# Side-chain swaps in an antibody Fv modelled against ribosomal protein uS8

The starting design was an antibody Fv, with heavy (HC) and light (LC) variable domains, placed against bacterial small ribosomal subunit protein uS8.

Target sequence: MSRTDPIADFITVLRNGVRAGRTEVTFPHSRMNESIARLLGREGFIERVEVTNQPGKRRFRRKWLRVHLRYFDELRRDSPLSHIGRVSKPGLRVYRGHKELPPVRGGSGVRIVSTSQGVITDIEARRRGIGGEVLVEVW

Starting design: VH: QVQLVQSGAEVKKPGASVKVSCKAFGYTFTRYAIHWVRQAPGQGLEWVGWINLKFGFTNYAQKFQGRVTMTRDTSISTAYMELSRLRSDDTAVYYCARTELLLHDLDIWGQGTMVTVSS VL: DIQMTQSPSSVSASVGDRVTIACRASESIRNELNWYQQRPGKAPQLLIYAASYLQSGVPSRFSGSGSGTDFTLTINSLQPEDFATYYCQQDWSPPLTFGGGTKLEIK

Predicted starting complex, target first:
Amino acid sequence: MSRTDPIADFITVLRNGVRAGRTEVTFPHSRMNESIARLLGREGFIERVEVTNQPGKRRFRRKWLRVHLRYFDELRRDSPLSHIGRVSKPGLRVYRGHKELPPVRGGSGVRIVSTSQGVITDIEARRRGIGGEVLVEVW
Amino acid sequence: QVQLVQSGAEVKKPGASVKVSCKAFGYTFTRYAIHWVRQAPGQGLEWVGWINLKFGFTNYAQKFQGRVTMTRDTSISTAYMELSRLRSDDTAVYYCARTELLLHDLDIWGQGTMVTVSS
Amino acid sequence: DIQMTQSPSSVSASVGDRVTIACRASESIRNELNWYQQRPGKAPQLLIYAASYLQSGVPSRFSGSGSGTDFTLTINSLQPEDFATYYCQQDWSPPLTFGGGTKLEIK
């Protein structure tokens, strides 16, 4: 697995976890992916995220994200996280001003934007009058 | 005009339940979440919990787990908070407030519903 | 839970004064802090979101600053209608928590 786009790799882990009906998934920590996961939790797409040390690795310690996935049903067949996609990529970055962030799917989805003020939704970026790099879209 | 209108004041005895309604006007109800915040007489603001109106998921402050239920009826743009096994220290004004797409700043508040619990 | 500590608990000031209210979080909340004004007998109203952004319709004499754990609300040139109680609130992590409030009394 390539590490040239850790954001793309992370959202693929989330998507695959939901499709498999898992209760949780793990992924190596980064500040960017932690920020994305926390925003997904605040928006209701996942249950929560935790930062943990890797147990059993006494010679070095790594931080991991543990993401608790959310489902509508006890059989874990349907999740509020129905789509998550990479927008900006290392080979083709996507930057938008606040006026260039039209609603996703008529307002039913969100874009996650990296700004000078942190990782926020496109709706909040527009409200604050700031733009940034469009990382992912979710609905 | 965007607003939240709550049900009227309630007087209850200890041990009873109360259900407060919060009806939304002037915006797309399911694009927002509703938070419930209470304020005892002369006291500060205390978060009770929230309900995601699109999906119906809830999150309650630990203090209220097992006693509070938040629901919504999207057909009439109304959210509800029910608090059971009432005690005198539940006497408070209960506010509903909305947040846009789960952004937790509370931009529109209802007028408040006074719930008085006395024997 | 993230504890929010507000100071002072009350302040008396005259019309035209500059008033500063402090709020401290028990851990970093980055810039995820909101300020509310509550006039007597009324519901709270949002003044400032994301530490420093004025809500639409809020007079420019109100300003917010800070990040991490320490935040301030400043009212320049206090007006009679600013007599109210002010609350800070974090929305970084559930449960959402409020400061204890600061009552602003006009002399």
């Amino acid at each position: 697995m390539s590490r040239t786009d850790p954001i793309a790799d992370f959202i693929t882990v989330l998507r695959n976890g939901v499709r498999a009906g898992r209760t949780e998934v793990t992924f190596p920590h980064s500040r960017m992916n932690e920020s994305i996961a926390r925003l997904l939790g605040r928006e209701g797409f996942i249950e929560r995220v935790e930062v943990t040390n890797q147990p059993g690795k006494r010679r070095f310690r790594r931080k991991w994200l543990r993401v608790h996935l959310r489902y509508f049903d006890e059989l874990r067949r349907d999740s509020p996280l129905s789509h998550i996609g990479r927008v900006s990529k290392p080979g083709l970055r996507v930057y938008r001003g606040h006026k260039e962030l039209p609603p996703v799917r008529g307002g039913s989805g969100v874009r996650i934007v990296s700004t000078s003020q942190g990782v926020i939704t496109d709706i909040e970026a527009r409200r604050r009058g700031i733009g940034g790099e469009v990382l992912v879209e979710v609905w | 005009q965007v607003q939240l209108v709550q049900s009227g004041a309630e007087v209850k005895k200890p041990g009873a339940s109360v259900k407060v309604s919060c009806k939304a006007f002037g915006y797309t109800f399911t694009r927002y979440a509703i938070h419930w915040v209470r304020q005892a007489p002369g006291q500060g603001l205390e978060w009770v919990g929230w309900i995601n109106l699109k999906f119906g998921f809830t999150n309650y402050a630990q203090k209220f787990q097992g006693r509070v239920t938040m629901t919504r009826d999207t057909s009439i743009s109304t959210a509800y908070m029910e608090l059971s096994r009432l005690r005198s220290d539940d006497t408070a004004v209960y506010y509903c407030a909305r947040t846009e797409l789960l952004l937790h700043d509370l931009d529109i508040w209802g007028q408040g519903t006074m719930v008085t619990v006395s024997s | 839970d993230i504890q929010m500590t507000q100071s002072p608990s009350s302040v008396s000031a005259s019309v035209g004064d500059r008033v500063t209210i402090a709020c401290r979080a028990s851990e970093s909340i980055r810039n995820e802090l909101n300020w509310y004004q509550q006039r007597p007998g009324k519901a709270p109203q949002l003044l400032i979101y994301a530490a420093s952004y004025l809500q639409s319709g809020v007079p420019s004499r109100f300003s917010g600053s800070g990040s991490g754990t320490d935040f301030t609300l400043t009212i320049n040139s206090l007006q009679p209608e600013d007599f109210a109680t002010y609350y800070c609130q974090q929305d970084w992590s559930p449960p959402l928590t409020f400061g204890g409030g600061t009552k602003l009394e006009i002399k």

All structures and binding outcomes here were computed rather than measured. Residues are numbered sequentially along each chain, and those without an HC or LC label belong to the target.

HC Phe55 and HC Phe57 rested against Phe72 and Pro80, while CDR-H3 lay across the helical residues Arg42, Glu43 and Ile123. Salt bridges joined HC Asp105 to Arg127, and LC Glu32 and LC Asp91 to Arg42. Each variant was compared with the parent sequence, the best design at that point, and replaced it only if ranked higher.

## The light chain at Gln117 and Arg128

The variant with threonine in place of LC Tyr53 was predicted to bind far less strongly. The tyrosine had hydrogen-bonded to Gln117 and lain against both it and Arg128. Threonine was probably too short to do the same, and the complex could not be modelled reliably.

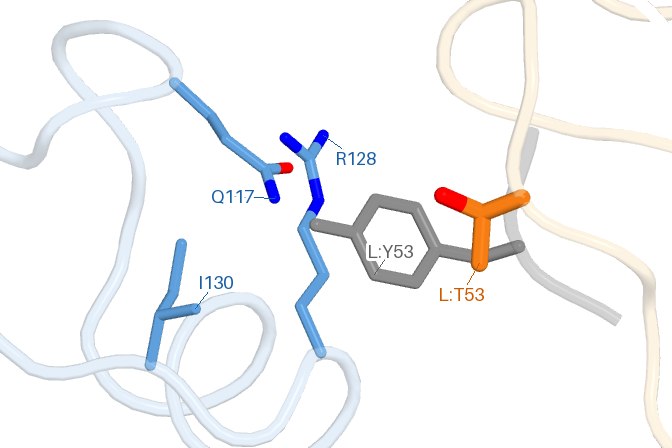
Threonine (orange) in place of LC Tyr53 (gray), with target residues Gln117, Arg128 and Ile130 in blue. Each close-up shows one of several predicted models, with close polar atoms joined by dashes; the text counts only contacts that most of the models share.

With valine in place of LC Asn31, the binder was expected to hold the target more strongly. Asparagine had only grazed Arg128, whereas valine settled against Gln117. The pose also shifted: HC Leu102 left Arg42, met Val110 and Ile123, and formed a backbone hydrogen bond to Thr121, so the benefit may have been partly indirect. This variant became the parent sequence.

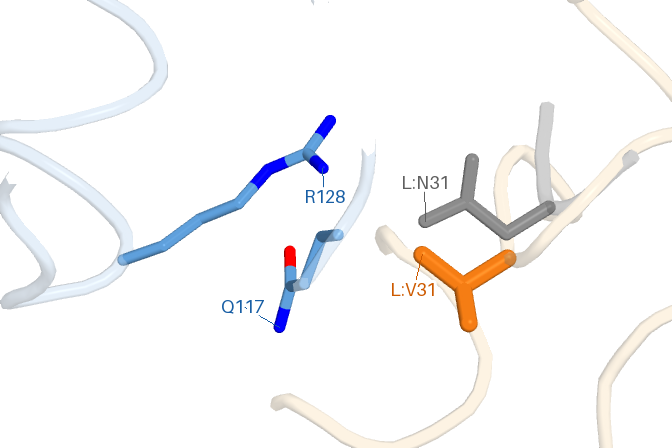
Valine in place of LC Asn31, with Gln117 and Arg128.

Tryptophan in place of LC Ala50 was expected to lower affinity sharply. Alanine had fitted against Arg128, and no dependable binding geometry emerged with tryptophan, suggesting too little room for an indole ring.

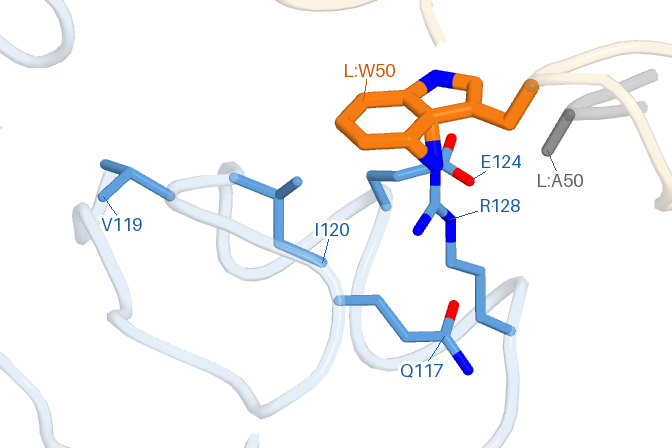
Tryptophan in place of LC Ala50, with Gln117, Glu124 and Arg128.

## CDR-H3 against the target helices

The variant with valine in place of HC Leu103 and asparagine in place of HC His104 was predicted to bind much less strongly. Leucine had covered Ile123, Glu124 and Arg127, and histidine had hydrogen-bonded to Arg42 and Glu43. With both shortened, the Fv's placement became uncertain, and neither swap could be blamed alone.

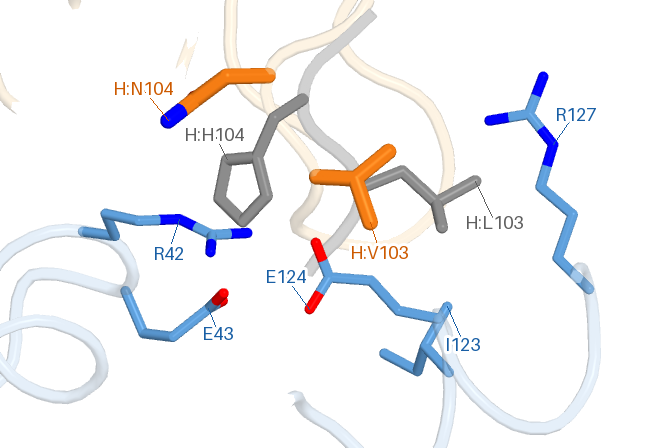
Valine and asparagine in place of HC Leu103 and HC His104, with Arg42, Glu43, Ile123 and Arg127.

Given valine in place of HC Leu101, the binder was expected to bind about as strongly. Leucine had only skimmed Ile123 in the parent sequence, and valine scarcely reached Glu43, so little seemed to depend on either. Leucine stayed.

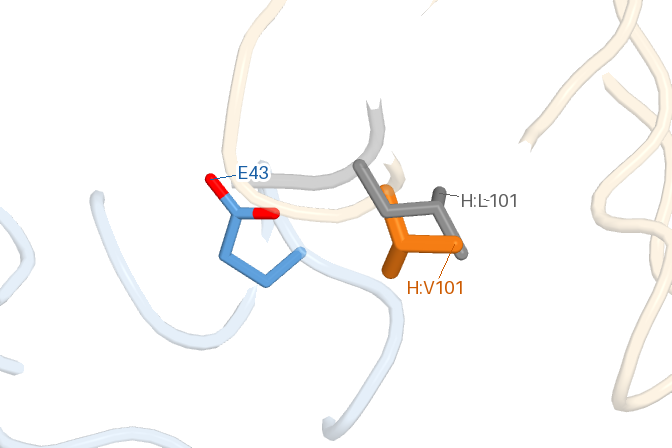
Valine in place of HC Leu101, with Glu43.

Histidine in place of HC Leu102 raised predicted affinity and was carried forward. Like leucine, it contacted Glu43, Val110 and Ile123 and made a backbone hydrogen bond to Thr121. Leucine had bonded to Glu43 only through its backbone, whereas histidine offered that acid a polar ring. Combining bulk with a side-chain hydrogen bond plausibly suited this partly charged, partly hydrophobic site.

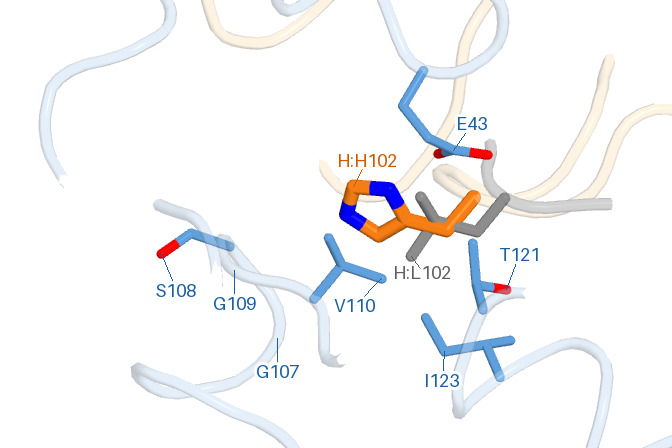
Histidine in place of HC Leu102, with Glu43, Val110, Thr121 and Ile123.

The variant with tyrosine in place of HC His104 was predicted to bind about as well as the parent sequence. Tyrosine kept the Glu43 hydrogen bond and the packing against Arg42, and a new contact with Glu124 perhaps offset the lost hydrogen bond to Arg42. Histidine was retained.

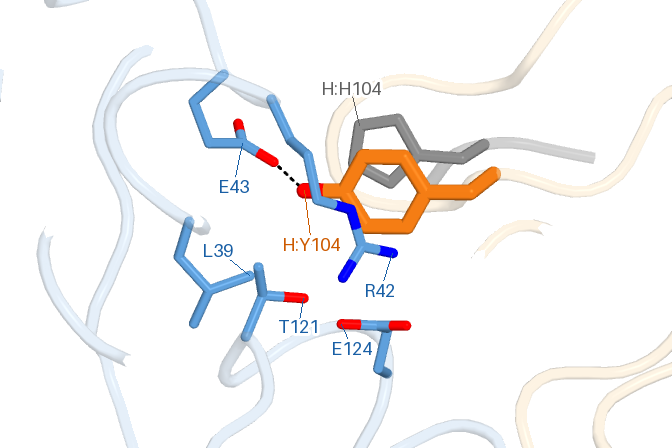
Tyrosine in place of HC His104, with Arg42, Glu43 and Glu124.

With asparagine in place of HC His104 and leucine in place of HC Asp105, the binder was expected to bind less strongly. The new side chains still touched Arg42 and Arg127, respectively, but histidine's hydrogen bonds and aspartate's salt bridge were gone. Packing alone apparently served this charged surface poorly, although the two effects were not separated.

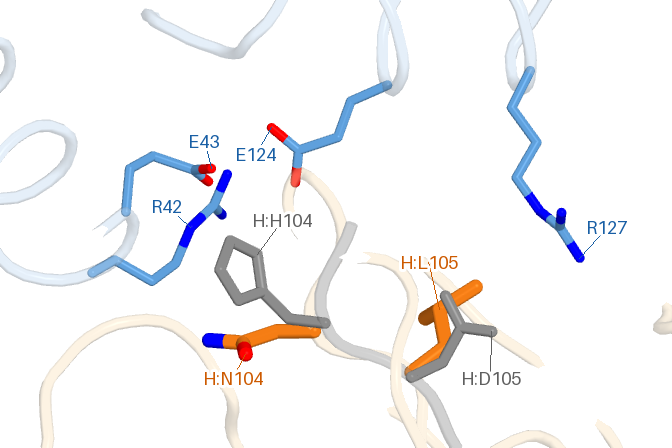
Asparagine and leucine in place of HC His104 and HC Asp105, with Arg42, Glu43 and Arg127.

## The CDR-L1 edge and the CDR-H3 core

Aspartate in place of LC Arg30, together with phenylalanine in place of LC Val31, was expected to raise affinity. Arginine's hydrogen bond to Ser35 gave way to aspartate's faint contact with Gln117 and Gly118. Phenylalanine lay against Gln117, which valine by then only brushed. The broader ring, the changed charge or both may have helped, and both swaps entered the parent sequence.

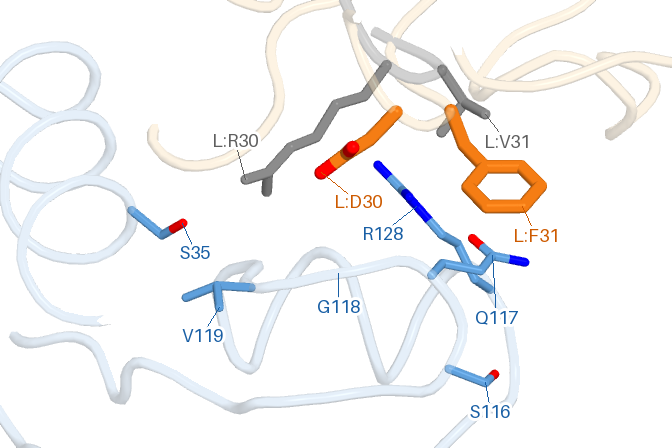
Aspartate and phenylalanine in place of LC Arg30 and LC Val31, with Ser35, Gln117 and Gly118.

The variant with valine in place of HC Leu103, this time alone, was predicted to bind about as strongly and was not kept. Valine held Arg127 but lost Ile123 and Glu124. New contacts elsewhere, including a salt bridge from LC Asp30 to Arg31, may have compensated. This tolerance suggested that the large drop seen earlier with HC Val103 came from HC Asn104 or from the combination, though the parent sequence had since changed.

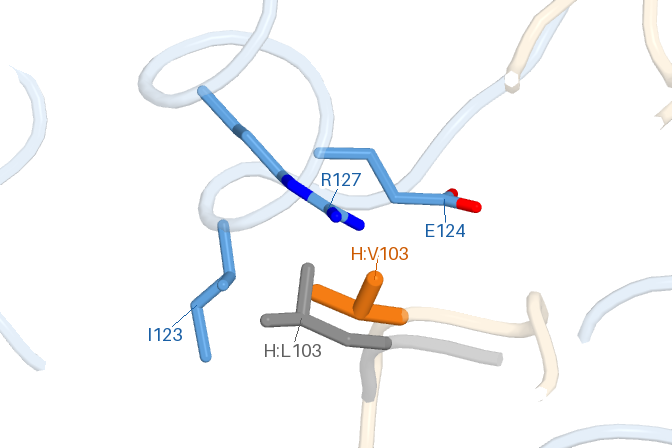
Valine in place of HC Leu103, with Ile123, Glu124 and Arg127.

With arginine in place of LC Asp30 and serine in place of LC Phe31, the binder was expected to bind more weakly. Unlike aspartate, arginine put a like charge near the target's Arg31, and serine hardly reached Gln117, where the ring had rested. Repulsion and lost packing were both plausible causes.

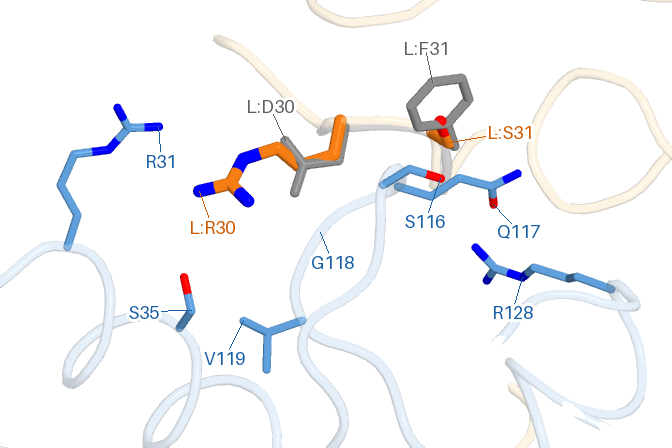
Arginine and serine in place of LC Asp30 and LC Phe31, with target residues Arg31 and Gln117.

Serine in place of HC His102 greatly lowered predicted affinity. It preserved the hydrogen bonds to Glu43 and Thr121 and the contact with Ile123, but no longer packed against Glu43 or Val110. Nearby, HC His104 lost its bond to Glu43. The site therefore seemed to need volume as well as hydrogen bonding.

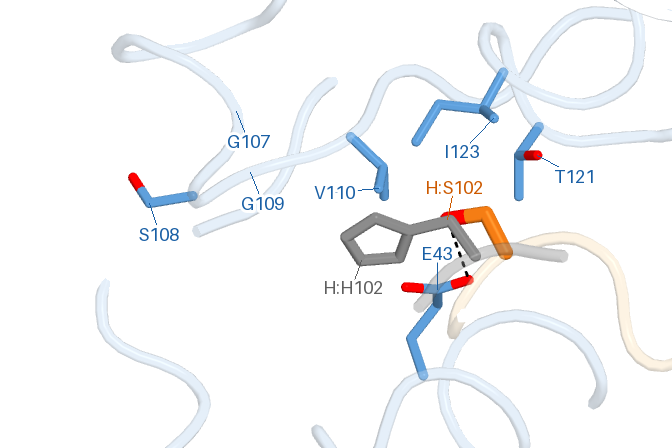
Serine in place of HC His102, with Glu43, Val110, Thr121 and Ile123.

## CDR-L3 along Arg38 and Arg42

The variant with leucine in place of LC Pro94 was predicted to bind more strongly and became the parent sequence. Proline had made no consistent contact, whereas leucine reached Arg42, probably using the arginine's aliphatic stretch. Elsewhere, HC Trp50 met Gly44, HC Asn59 hydrogen-bonded to the Glu47 backbone and HC His104 bonded to Glu124, suggesting a closer overall fit.

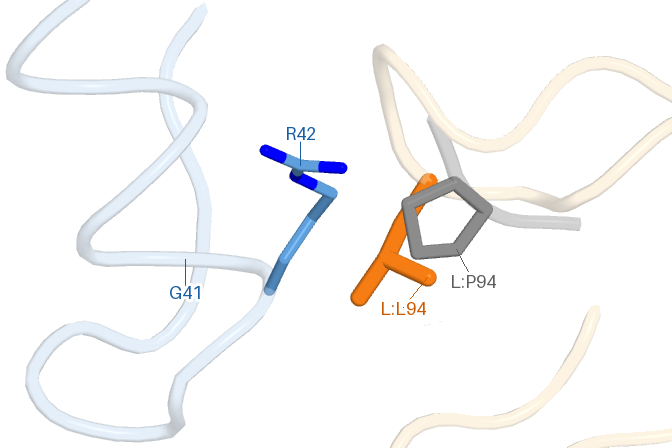
Leucine in place of LC Pro94, with Gly41 and Arg42.

Given tyrosine in place of LC Trp92, the binder was expected to bind roughly as strongly. Tryptophan had leaned on Glu34 and Arg38, while tyrosine engaged only Arg38 but added hydrogen bonds to it. Losing the bonds from LC Ser93 to Arg38 and from HC His104 to Glu124 may have cancelled that gain. Tryptophan remained.

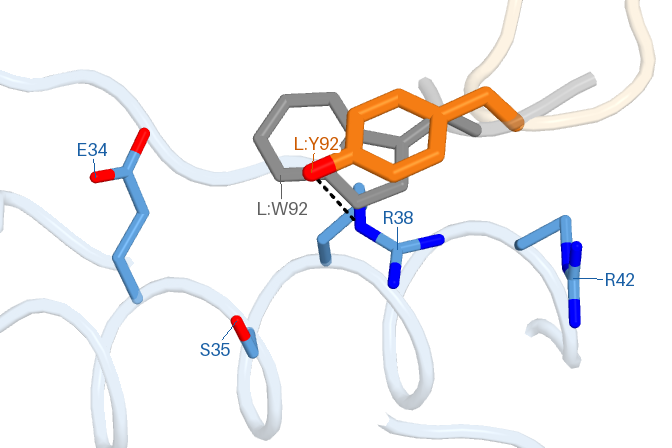
Tyrosine in place of LC Trp92, with Glu34 and Arg38.

## The whole interface

The best design combined HC His102 with LC Asp30, LC Phe31 and LC Leu94. Its interface was modelled with confidence, and its predicted binding was far better than that of the starting design.

Final design: VH: QVQLVQSGAEVKKPGASVKVSCKAFGYTFTRYAIHWVRQAPGQGLEWVGWINLKFGFTNYAQKFQGRVTMTRDTSISTAYMELSRLRSDDTAVYYCARTELHLHDLDIWGQGTMVTVSS VL: DIQMTQSPSSVSASVGDRVTIACRASESIDFELNWYQQRPGKAPQLLIYAASYLQSGVPSRFSGSGSGTDFTLTINSLQPEDFATYYCQQDWSLPLTFGGGTKLEIK

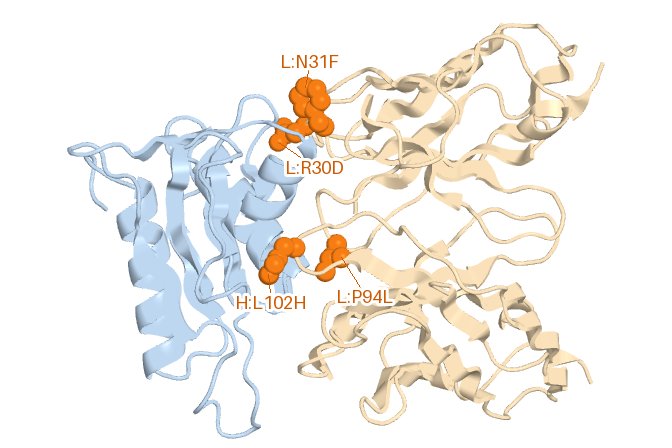
The final complex, with the target pale blue, the binder pale orange and side chains that differ from the start as orange spheres.

The predictions favored a CDR-H3 that both filled space and paired with the target's charges. That meant a bulky hydrogen-bonding side chain at HC 102 between Glu43 and Val110, and a polar ring, histidine or tyrosine, at HC 104. An acid at HC 105 facing Arg127 also appeared useful, though it was never changed alone. Leucine or valine served at HC 101 and HC 103. The CDR-H2 phenylalanines against Phe72 and the salt bridge from LC Asp91 to Arg42 persisted but were not tested.

In the light chain, the predictions favored tyrosine at LC 53 and a small residue at LC 50 beside Arg128, an aromatic ring at LC 92 against Arg38, and leucine at LC 94 against Arg42. Aspartate at LC 30 and phenylalanine at LC 31 were preferred as a pair near Gln117. The changes to avoid were tryptophan's bulk at LC 50, short side chains at LC 53 or HC 102, arginine with serine at LC 30 and LC 31, and paired swaps that stripped CDR-H3 of its polar contacts.